The target was an RNA-binding S4 domain-containing protein from Alphaproteobacteria.

Target sequence: MNEKIRLDTWLWYARFYKSRTLSSKAISSGHLRVNSTKVNKPASKIQIDDVLTINYGNGVRLIQVKNLGSRRGPASEAQELYFDKSTKETTSFDLNSVSEKSNKSANKRPTKKDRRILDKIVAKTLE

Starting minibinder: QEEEEEEESAAALRRKLRKLRRQITSTLMRILRARAAEQGNQGGEEEEEEQEAIRRRINNLQFDLVTLIYEAKQIAKKLRAQ

Co-folded model of the target and the binder:
């Protein structure tokens, strides 16, 4: 049986938002993607193993649904609902390293050389 | 109904992956440009509003970037499984 839960409910259970209303607003405002697909309907259903990308306005998180949950419990229970993948995915490209290599000569916009460096990094990361 | 576990053609997946790679590089370049603008645009109250707009733009670009990388990695996995 393929159990599913509303996205807005699950985000609230997992304590990504302080209220269900805030969860719904975040979804309808385009701050949520499920498996790379834009989702703007708060009642959209999700299931175990779905991957969510969350835009907080001051950060981005990538998480995978581990459990659906049955209530909004304490923080320790909420953390059991997902795997946090943010550190690996948000740091796949060390932009500080690229910026350091290009920023040392001047406070300047990126150059064609920087694009060539990025192309190589992207290709290697996705091999 | 679940008989469609078969892979999409490798050629189609490679085309999609090439498009995603270009989009990822483009998004990274836009982030670097926005960071350069942030560094050169400091001070004053009106410039603080501009700084917040730049930070918001960078955050939105990072949101796109994470999404693109995840999608590209899923396609790369499919290609390796062939």
């Amino acid at each position: 049986m393929n159990e599913k839960i509303r996205l807005d409910t699950w985000l609230w259970y997992a304590r990504f938002y302080k209220s269900r209303t805030l969860s719904s607003k975040a979804i309808s405002s385009g701050h949520l993607r499920v498996n790379s697909t834009k989702v703007n309907k708060p009642a959209s259903k999700i299931q175990i193993d779905d991957v969510l990308t969350i835009n907080y306005g001051n950060g981005v998180r990538l998480i995978q649904v581990k459990n659906l949950g049955s209530r909004r419990g304490p923080a320790s229970e909420a953390q059991e609902l997902y795997f946090d993948k943010s550190t690996k995915e948000t740091t796949s490209f060390d932009l500080n390293s690229v910026s350091e290599k290009s920023n040392k000569s001047a406070n300047k916009r990126p150059t064609k050389k920087d694009r060539r460096i990025l192309d190589k990094i992207v290709a290697k990361t996705l091999e | 109904q679940e008989e469609e576990e078969e892979e999409e053609s490798a050629a189609a997946l490679r085309r999609k992956l090439r498009k995603l790679r270009r989009q990822i590089t483009s998004t990274l370049m836009r982030i670097l440009r926005a960071r350069a603008a942030e560094q050169g645009n400091q001070g004053g109250e009106e410039e603080e509003e501009e700084q917040e707009a730049i930070r918001r733009r960078i955050n939105n670009l990072q949101f796109d970037l994470v999404t693109l990388i995840y999608e590209a990695k899923q396609i790369a996995k499919k290609l390796r499984a062939q």

All structures and outcomes here are computed predictions, and none has been verified by measurement.

R35Q+V66N, when placed in the starting binder, shifted predicted binding sharply for the worse. Val66, on the binder's second helix, had packed against target Thr53, Val60, Leu62 and Thr90, whereas Asn66 kept only Val60. Binder Asn59 also lost its hydrogen bonds to target Asn55 and Gly57, and on the first helix Gln35 only grazed target Leu95, where arginine had rested. A polar amide probably suited the largely nonpolar patch poorly, although the edits were not separated. The starting design remained the baseline.

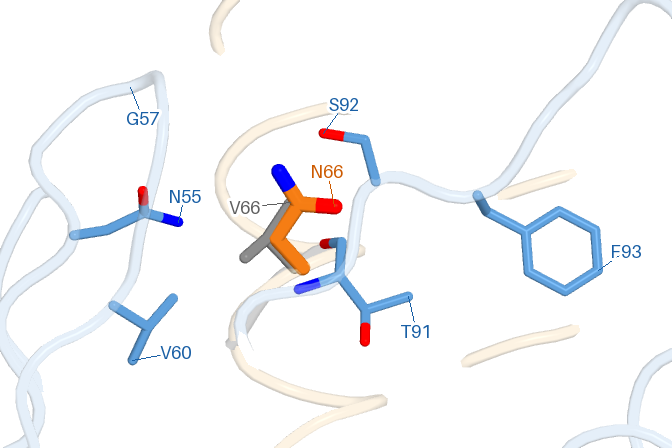
V66N with the old binder laid onto the new pose, showing the old side chain in gray, the new one in orange, and target residues including Asn55, Val60 and Phe93 in blue. Only one of the repeated predictions is pictured each time, with dashes for its possible hydrogen bonds; the text goes by what most predictions agree on, which may be fewer bonds.

L28N+R33F+K73D+R80N was a predicted loss for binding. Binder Leu28 had lain against target Phe93 and Leu118, and asparagine traded that hydrophobic contact for a hydrogen bond to target Ser102. Binder Asp73 replaced a salt bridge to target Glu89 with a hydrogen bond to Ser92. The arginines at binder positions 33 and 80 had reached target Pro110 and Glu127, but their replacements found no stable partners. The new hydrogen bonds apparently did not cover these losses.

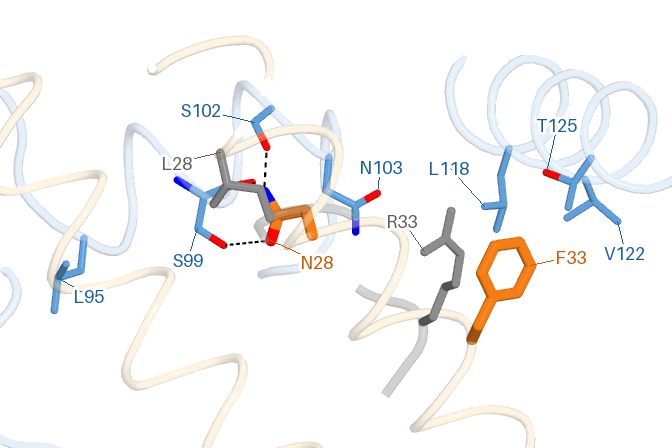
L28N and R33F, with target residues including Leu95, Ser102 and Leu118.

In the M29K+N59Y+V66N+A72R mutant, modelled recognition of the target was far poorer. No reliable bound arrangement emerged, so there were no new contacts to interpret. In the baseline, binder Met29 had packed against target Pro110, Arg115 and Leu118, and binder Ala72 against target Leu126. Putting charges at both sites, while also replacing the binder's hydrogen-bonding Asn59 and nonpolar Val66, may have disturbed too much at once.

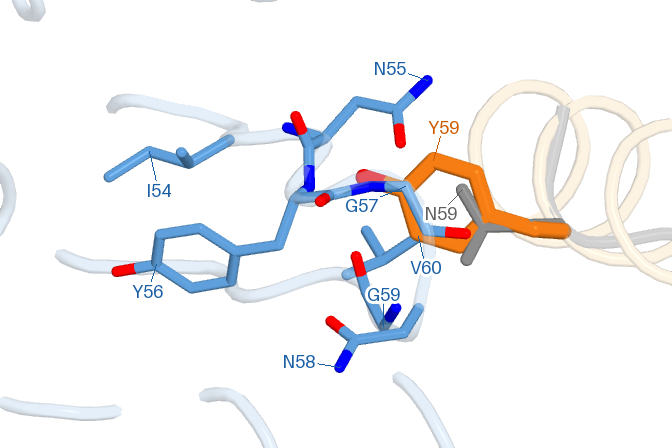
N59Y with the mutant laid onto the earlier design's pose, beside the target stretch from Ile54 to Val60.

Predicted affinity after R35A+F63Y was reduced. Binder Phe63 had sat among target His31, Leu32, Arg33, Thr53, Asn55 and Val60. Tyrosine kept most of that packing and added hydrogen bonds to the target backbone from His31 to Arg33. However, binder Ala35 lost target Leu95, binder Val66 lost target Thr53, and binder Asn59 lost its bond to target Gly57. Accommodating the hydroxyl may have cost more nearby than it earned, though R35A could also have been responsible.

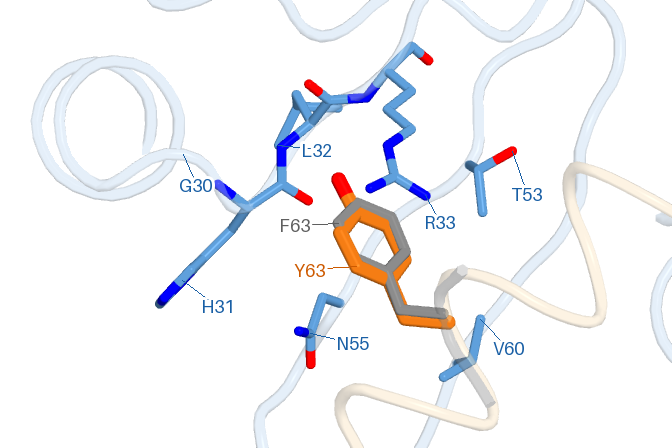
F63Y among target residues including His31, Leu32, Arg33 and Thr53.

With A36F+N59S+N60E+I69V, the complex was expected to form less readily. Binder Asn59 and Asn60 had both hydrogen-bonded to target Asn55, and Asn59 also to the backbone of target Gly57 and Gly59. The shorter Ser59 hardly reached that region, and Glu60 held no lasting contact. Binder Phe36 gained packing along the target loop from Asn107 to Pro110, and Val69 still met target Phe93, but this seemingly could not replace the polar network.

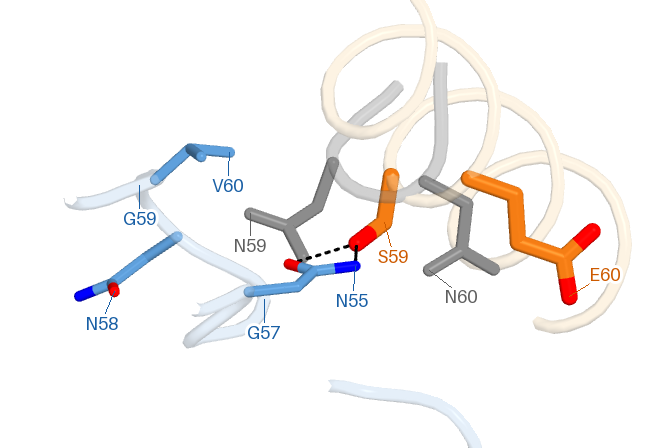
N59S and N60E near target Asn55 and the stretch from Gly57 to Val60.

For I24M+L28G, the computed effect on binding was favorable. On the binder's first helix, Met24 kept isoleucine's contacts with target Phe93 and Val122 and extended to Leu126. Gly28 gave up leucine's packing and only brushed target Leu95 and Leu118. Around it, binder Thr25 gained target Leu118 and binder Leu32 gained target Val98, while binder Arg35 left target Leu95. A flexible methionine and less bulk one turn away may have let the helix settle more snugly, but neither edit was tested alone. This mutant became the baseline.

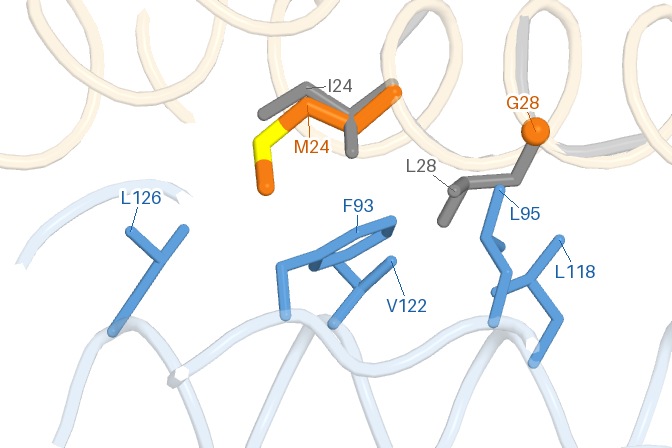
I24M and L28G with target Phe93, Leu95, Leu118, Val122 and Leu126.

L17R+A36P+Y70E+R80L, when introduced into that baseline, moved predicted binding in a strongly unfavorable direction. Binder Tyr70 had covered target Val51 and Leu62, while Glu70 lay against Ser36 and Val51. Binder Arg17 gained packing on target Leu126, but Pro36 and Leu80 lost even the faint contacts of their predecessors. The binder shifted as a whole, with Met24 leaving target Phe93 and Thr25 leaving target Arg115 and Leu118. Proline within a helix and a carboxylate beside nonpolar residues were both plausible causes.

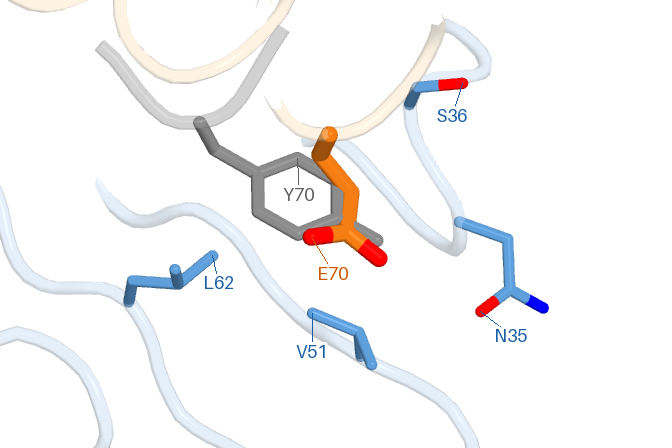
Y70E with target Asn35, Ser36, Val51 and Leu62.

R21K+N59Q+Y70H+E71D was roughly binding-neutral in the prediction. Binder Lys21 lay on target Val122 and Leu126 as arginine had, and Gln59 retained hydrogen bonds to target Asn55 and Gly59. Binder His70 kept target Val51 but not Leu62, while Asp71 hydrogen-bonded to target Ser36, which glutamate had simply rested against. Each replacement preserved much of the original chemistry, which probably explained the tolerance. The mutant was not carried forward.

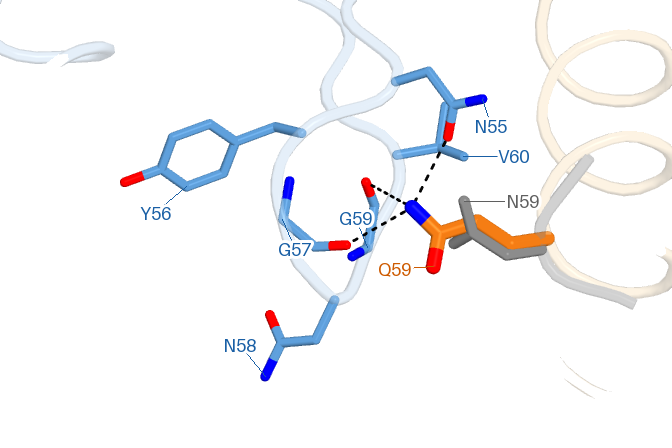
N59Q beside the target segment from Asn55 to Val60.

In the T25H+M29E+R35H+F63T mutant, predicted recognition was much weaker. Binder Thr63 touched target Arg33 and hydrogen-bonded to Asn55, but left the rest of the phenyl ring's broad footprint uncovered. Binder His25 kept a hydrogen bond to target Asp119 and Glu29 formed a salt bridge with target Arg115, yet both lost target Leu118. Binder His35 met target Ser99 in place of a bond to Asn96. Losing the aromatic ring was a likely contributor, although the other edits clouded the attribution.

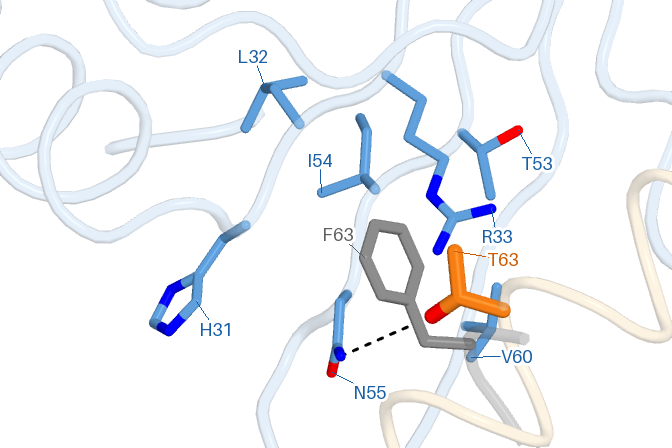
F63T among target residues including His31, Arg33, Asn55 and Val60.

Modelled affinity after M29E+F63E was lower. The new charges did find partners: binder Glu29 paired with target Arg115, and Glu63 paired with target Arg33 while hydrogen-bonding to Asn55. In exchange, methionine's packing on target Pro110 disappeared, as did the ring's packing on target His31, Thr53 and Ile54. Binder Thr67 also lost its hydrogen bond to target Arg33. Charged groups must shed water to enter an interface, so these salt bridges were probably poor substitutes for nonpolar contact.

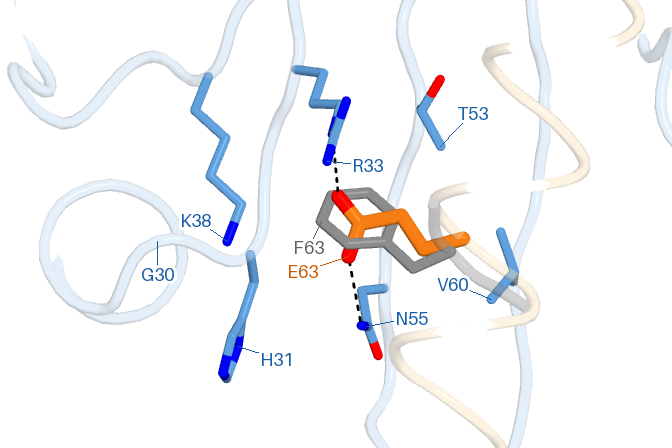
F63E with target residues including Arg33, Thr53, Asn55 and Val60.

Once the binder carried S26D+R33E+A36R+Y70H, the complex was predicted to form more readily. Binder Ser26 and Ala36 had scarcely reached the target, but Asp26 now made a salt bridge with target Arg115, and Arg36 made one with target Asp114. Binder Glu33 kept the contact with target Pro110 while removing a positive charge near target Arg109. Binder His70 covered target Val51 and Leu62 as tyrosine had. Better charge matching along the first helix was the likeliest explanation, despite some lost packing nearby, and here the salt bridges came with binder Met29 and Phe63 still in place. All four edits joined the baseline.

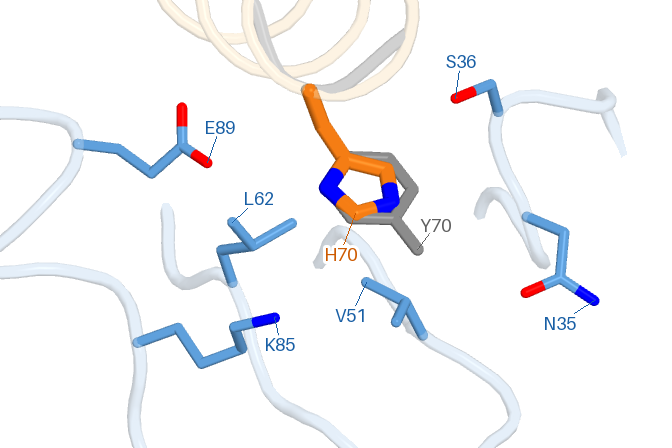
Y70H with target residues including Ser36, Val51, Leu62 and Glu89.

For N60D+F63Y+V66A+E71A, the predicted effect was highly unfavorable. Binder Asp60 lost the hydrogen bond to target Asn55, and Ala71 lost target Ser36. Binder Tyr63 packed only against target Thr53 and Val60, without the backbone bonds seen earlier, and Ala66 seemed too small to fill valine's place. Binder Thr67 also came away from target Arg33, so contacts thinned along much of the second helix.

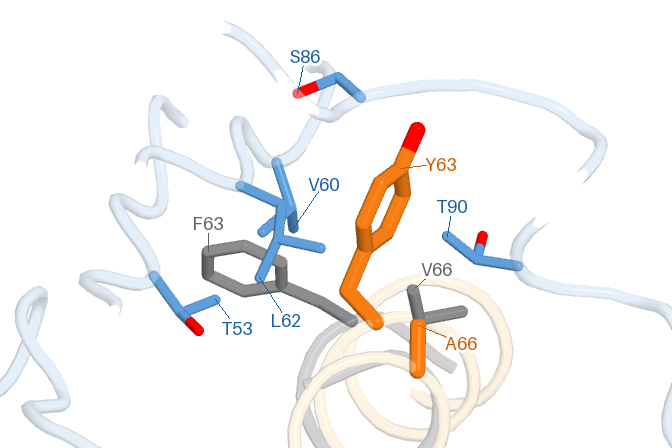
F63Y and V66A with the old binder laid onto the new pose, near target residues including Thr53, Val60 and Leu62.

D64V+L65F, when placed in the baseline, pushed computed binding steeply downward. Binder Asp64 had formed a salt bridge with target Arg33, which valine could only graze. Binder Thr67 lost its hydrogen bond to that same arginine, and Val66 lost target Thr53. Since binder Phe65 met target Phe93 as leucine had, the broken polar network looked the more likely cause, though the ring's extra bulk could not be excluded.

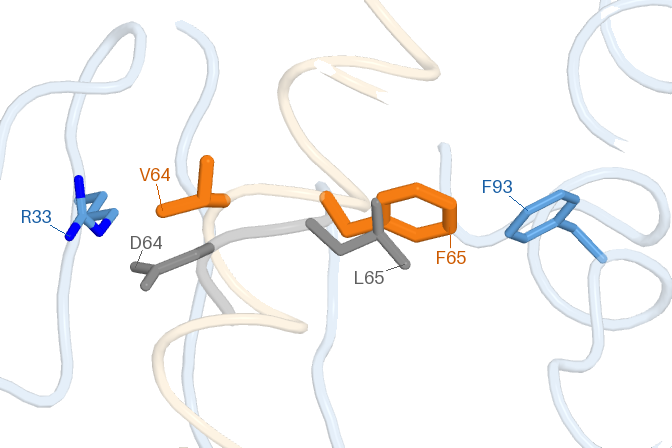
D64V and L65F with target Arg33 and Phe93.

N59L+N60S+I69L+K73R was a large predicted loss for binding. Binder Leu59 still lay against target Gly57 and Asn58, but its side chain could not hydrogen-bond, and Ser60 made no lasting contact, so target Asn55 lost both partners. Binder Leu69 met target Thr125 instead of Phe93, Arg73 bonded to that threonine's backbone, and binder Met24 lost target Leu126. As in the earlier mutant that replaced both asparagines, the result suggested that their amides mattered.

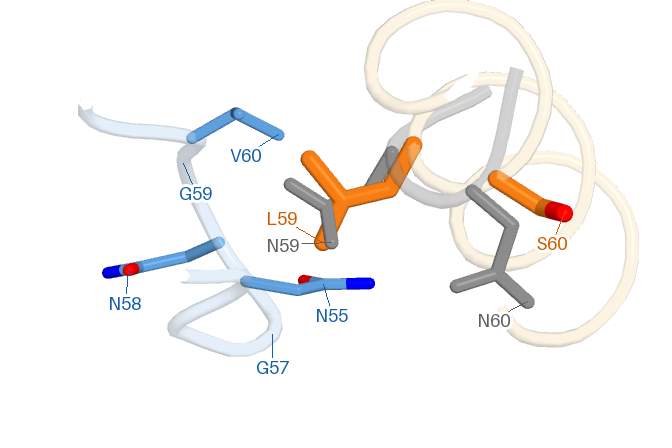
N59L and N60S near target Asn55, Gly57, Asn58, Gly59 and Val60.

In the E33W+N41A+N59Q+A72G mutant, modelled recognition was essentially intact. Binder Gln59 again preserved hydrogen bonds to target Asn55 and the adjoining loop. Binder Trp33 kept target Pro110 and added Asn107 and Arg109, while Gly72 nearly lost target Leu126. Position 41, in the binder's loop, had no stable contact before or after. The gains and losses may have cancelled, or each may have been minor, and the baseline stayed as it was.

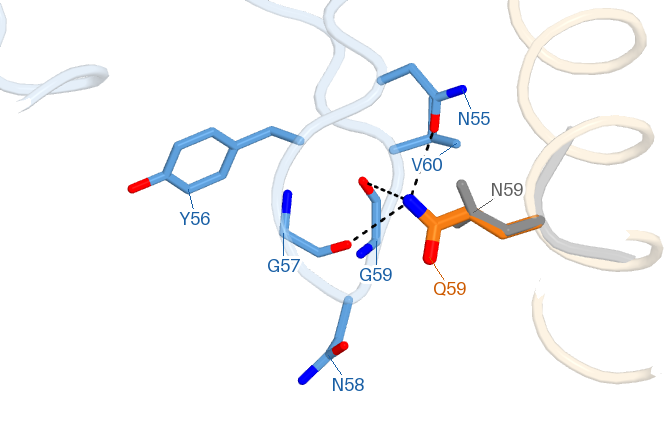
N59Q alongside target residues including Asn55, Gly57, Asn58 and Gly59.

Predicted affinity after A37Q+A72G was about unchanged. Binder Ala37 had no regular partner, and glutamine only skimmed target Lys108. Binder Gly72 once more gave up most of alanine's contact with target Leu126, suggesting that this methyl group contributed little. Neither edit was kept.

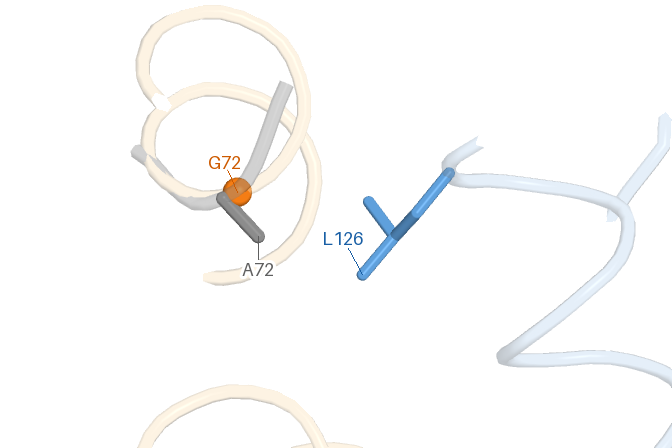
A72G beside target Leu126.

The best design overall was the starting binder with I24M+S26D+L28G+R33E+A36R+Y70H. It was predicted to bind better than the start, and its interface was modelled with confidence.

Final sequence: QEEEEEEESAAALRRKLRKLRRQMTDTGMRILEARRAEQGNQGGEEEEEEQEAIRRRINNLQFDLVTLIHEAKQIAKKLRAQ

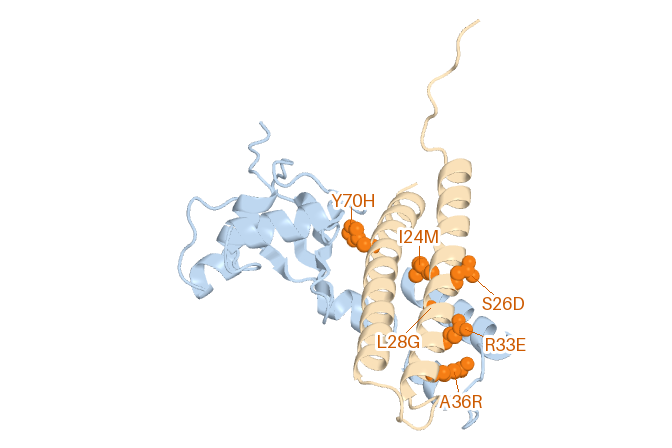
The whole final complex, with the target in pale blue, the binder in pale orange, and side chains that differ from the start as orange spheres.

Taken together, the predictions favored a second helix that combined nonpolar packing with specific polar contacts on the target's strands. That meant binder Phe63 and Val66 over target Thr53 and Val60, binder Asp64 and Thr67 holding target Arg33, and amides at binder positions 59 and 60 facing target Asn55. Glutamine was tolerated at binder position 59, and either tyrosine or histidine served at 70.

On the first helix, they favored binder Met24, paired with Gly28, against target Phe93, Val122 and Leu126, and binder Met29 against target Pro110 and Leu118. Around that packing they preferred matched charges: binder Asp26 for target Arg115, binder Arg36 for target Asp114, and glutamate rather than arginine at binder position 33 near target Arg109.

Because the edits always came in groups, these assignments remained inferences. The changes the predictions most consistently argued against were replacing binder Phe63, even with tyrosine, making Val66 polar or smaller, putting a charge in place of Met29, and dismantling the polar contacts around target Arg33 and Asn55.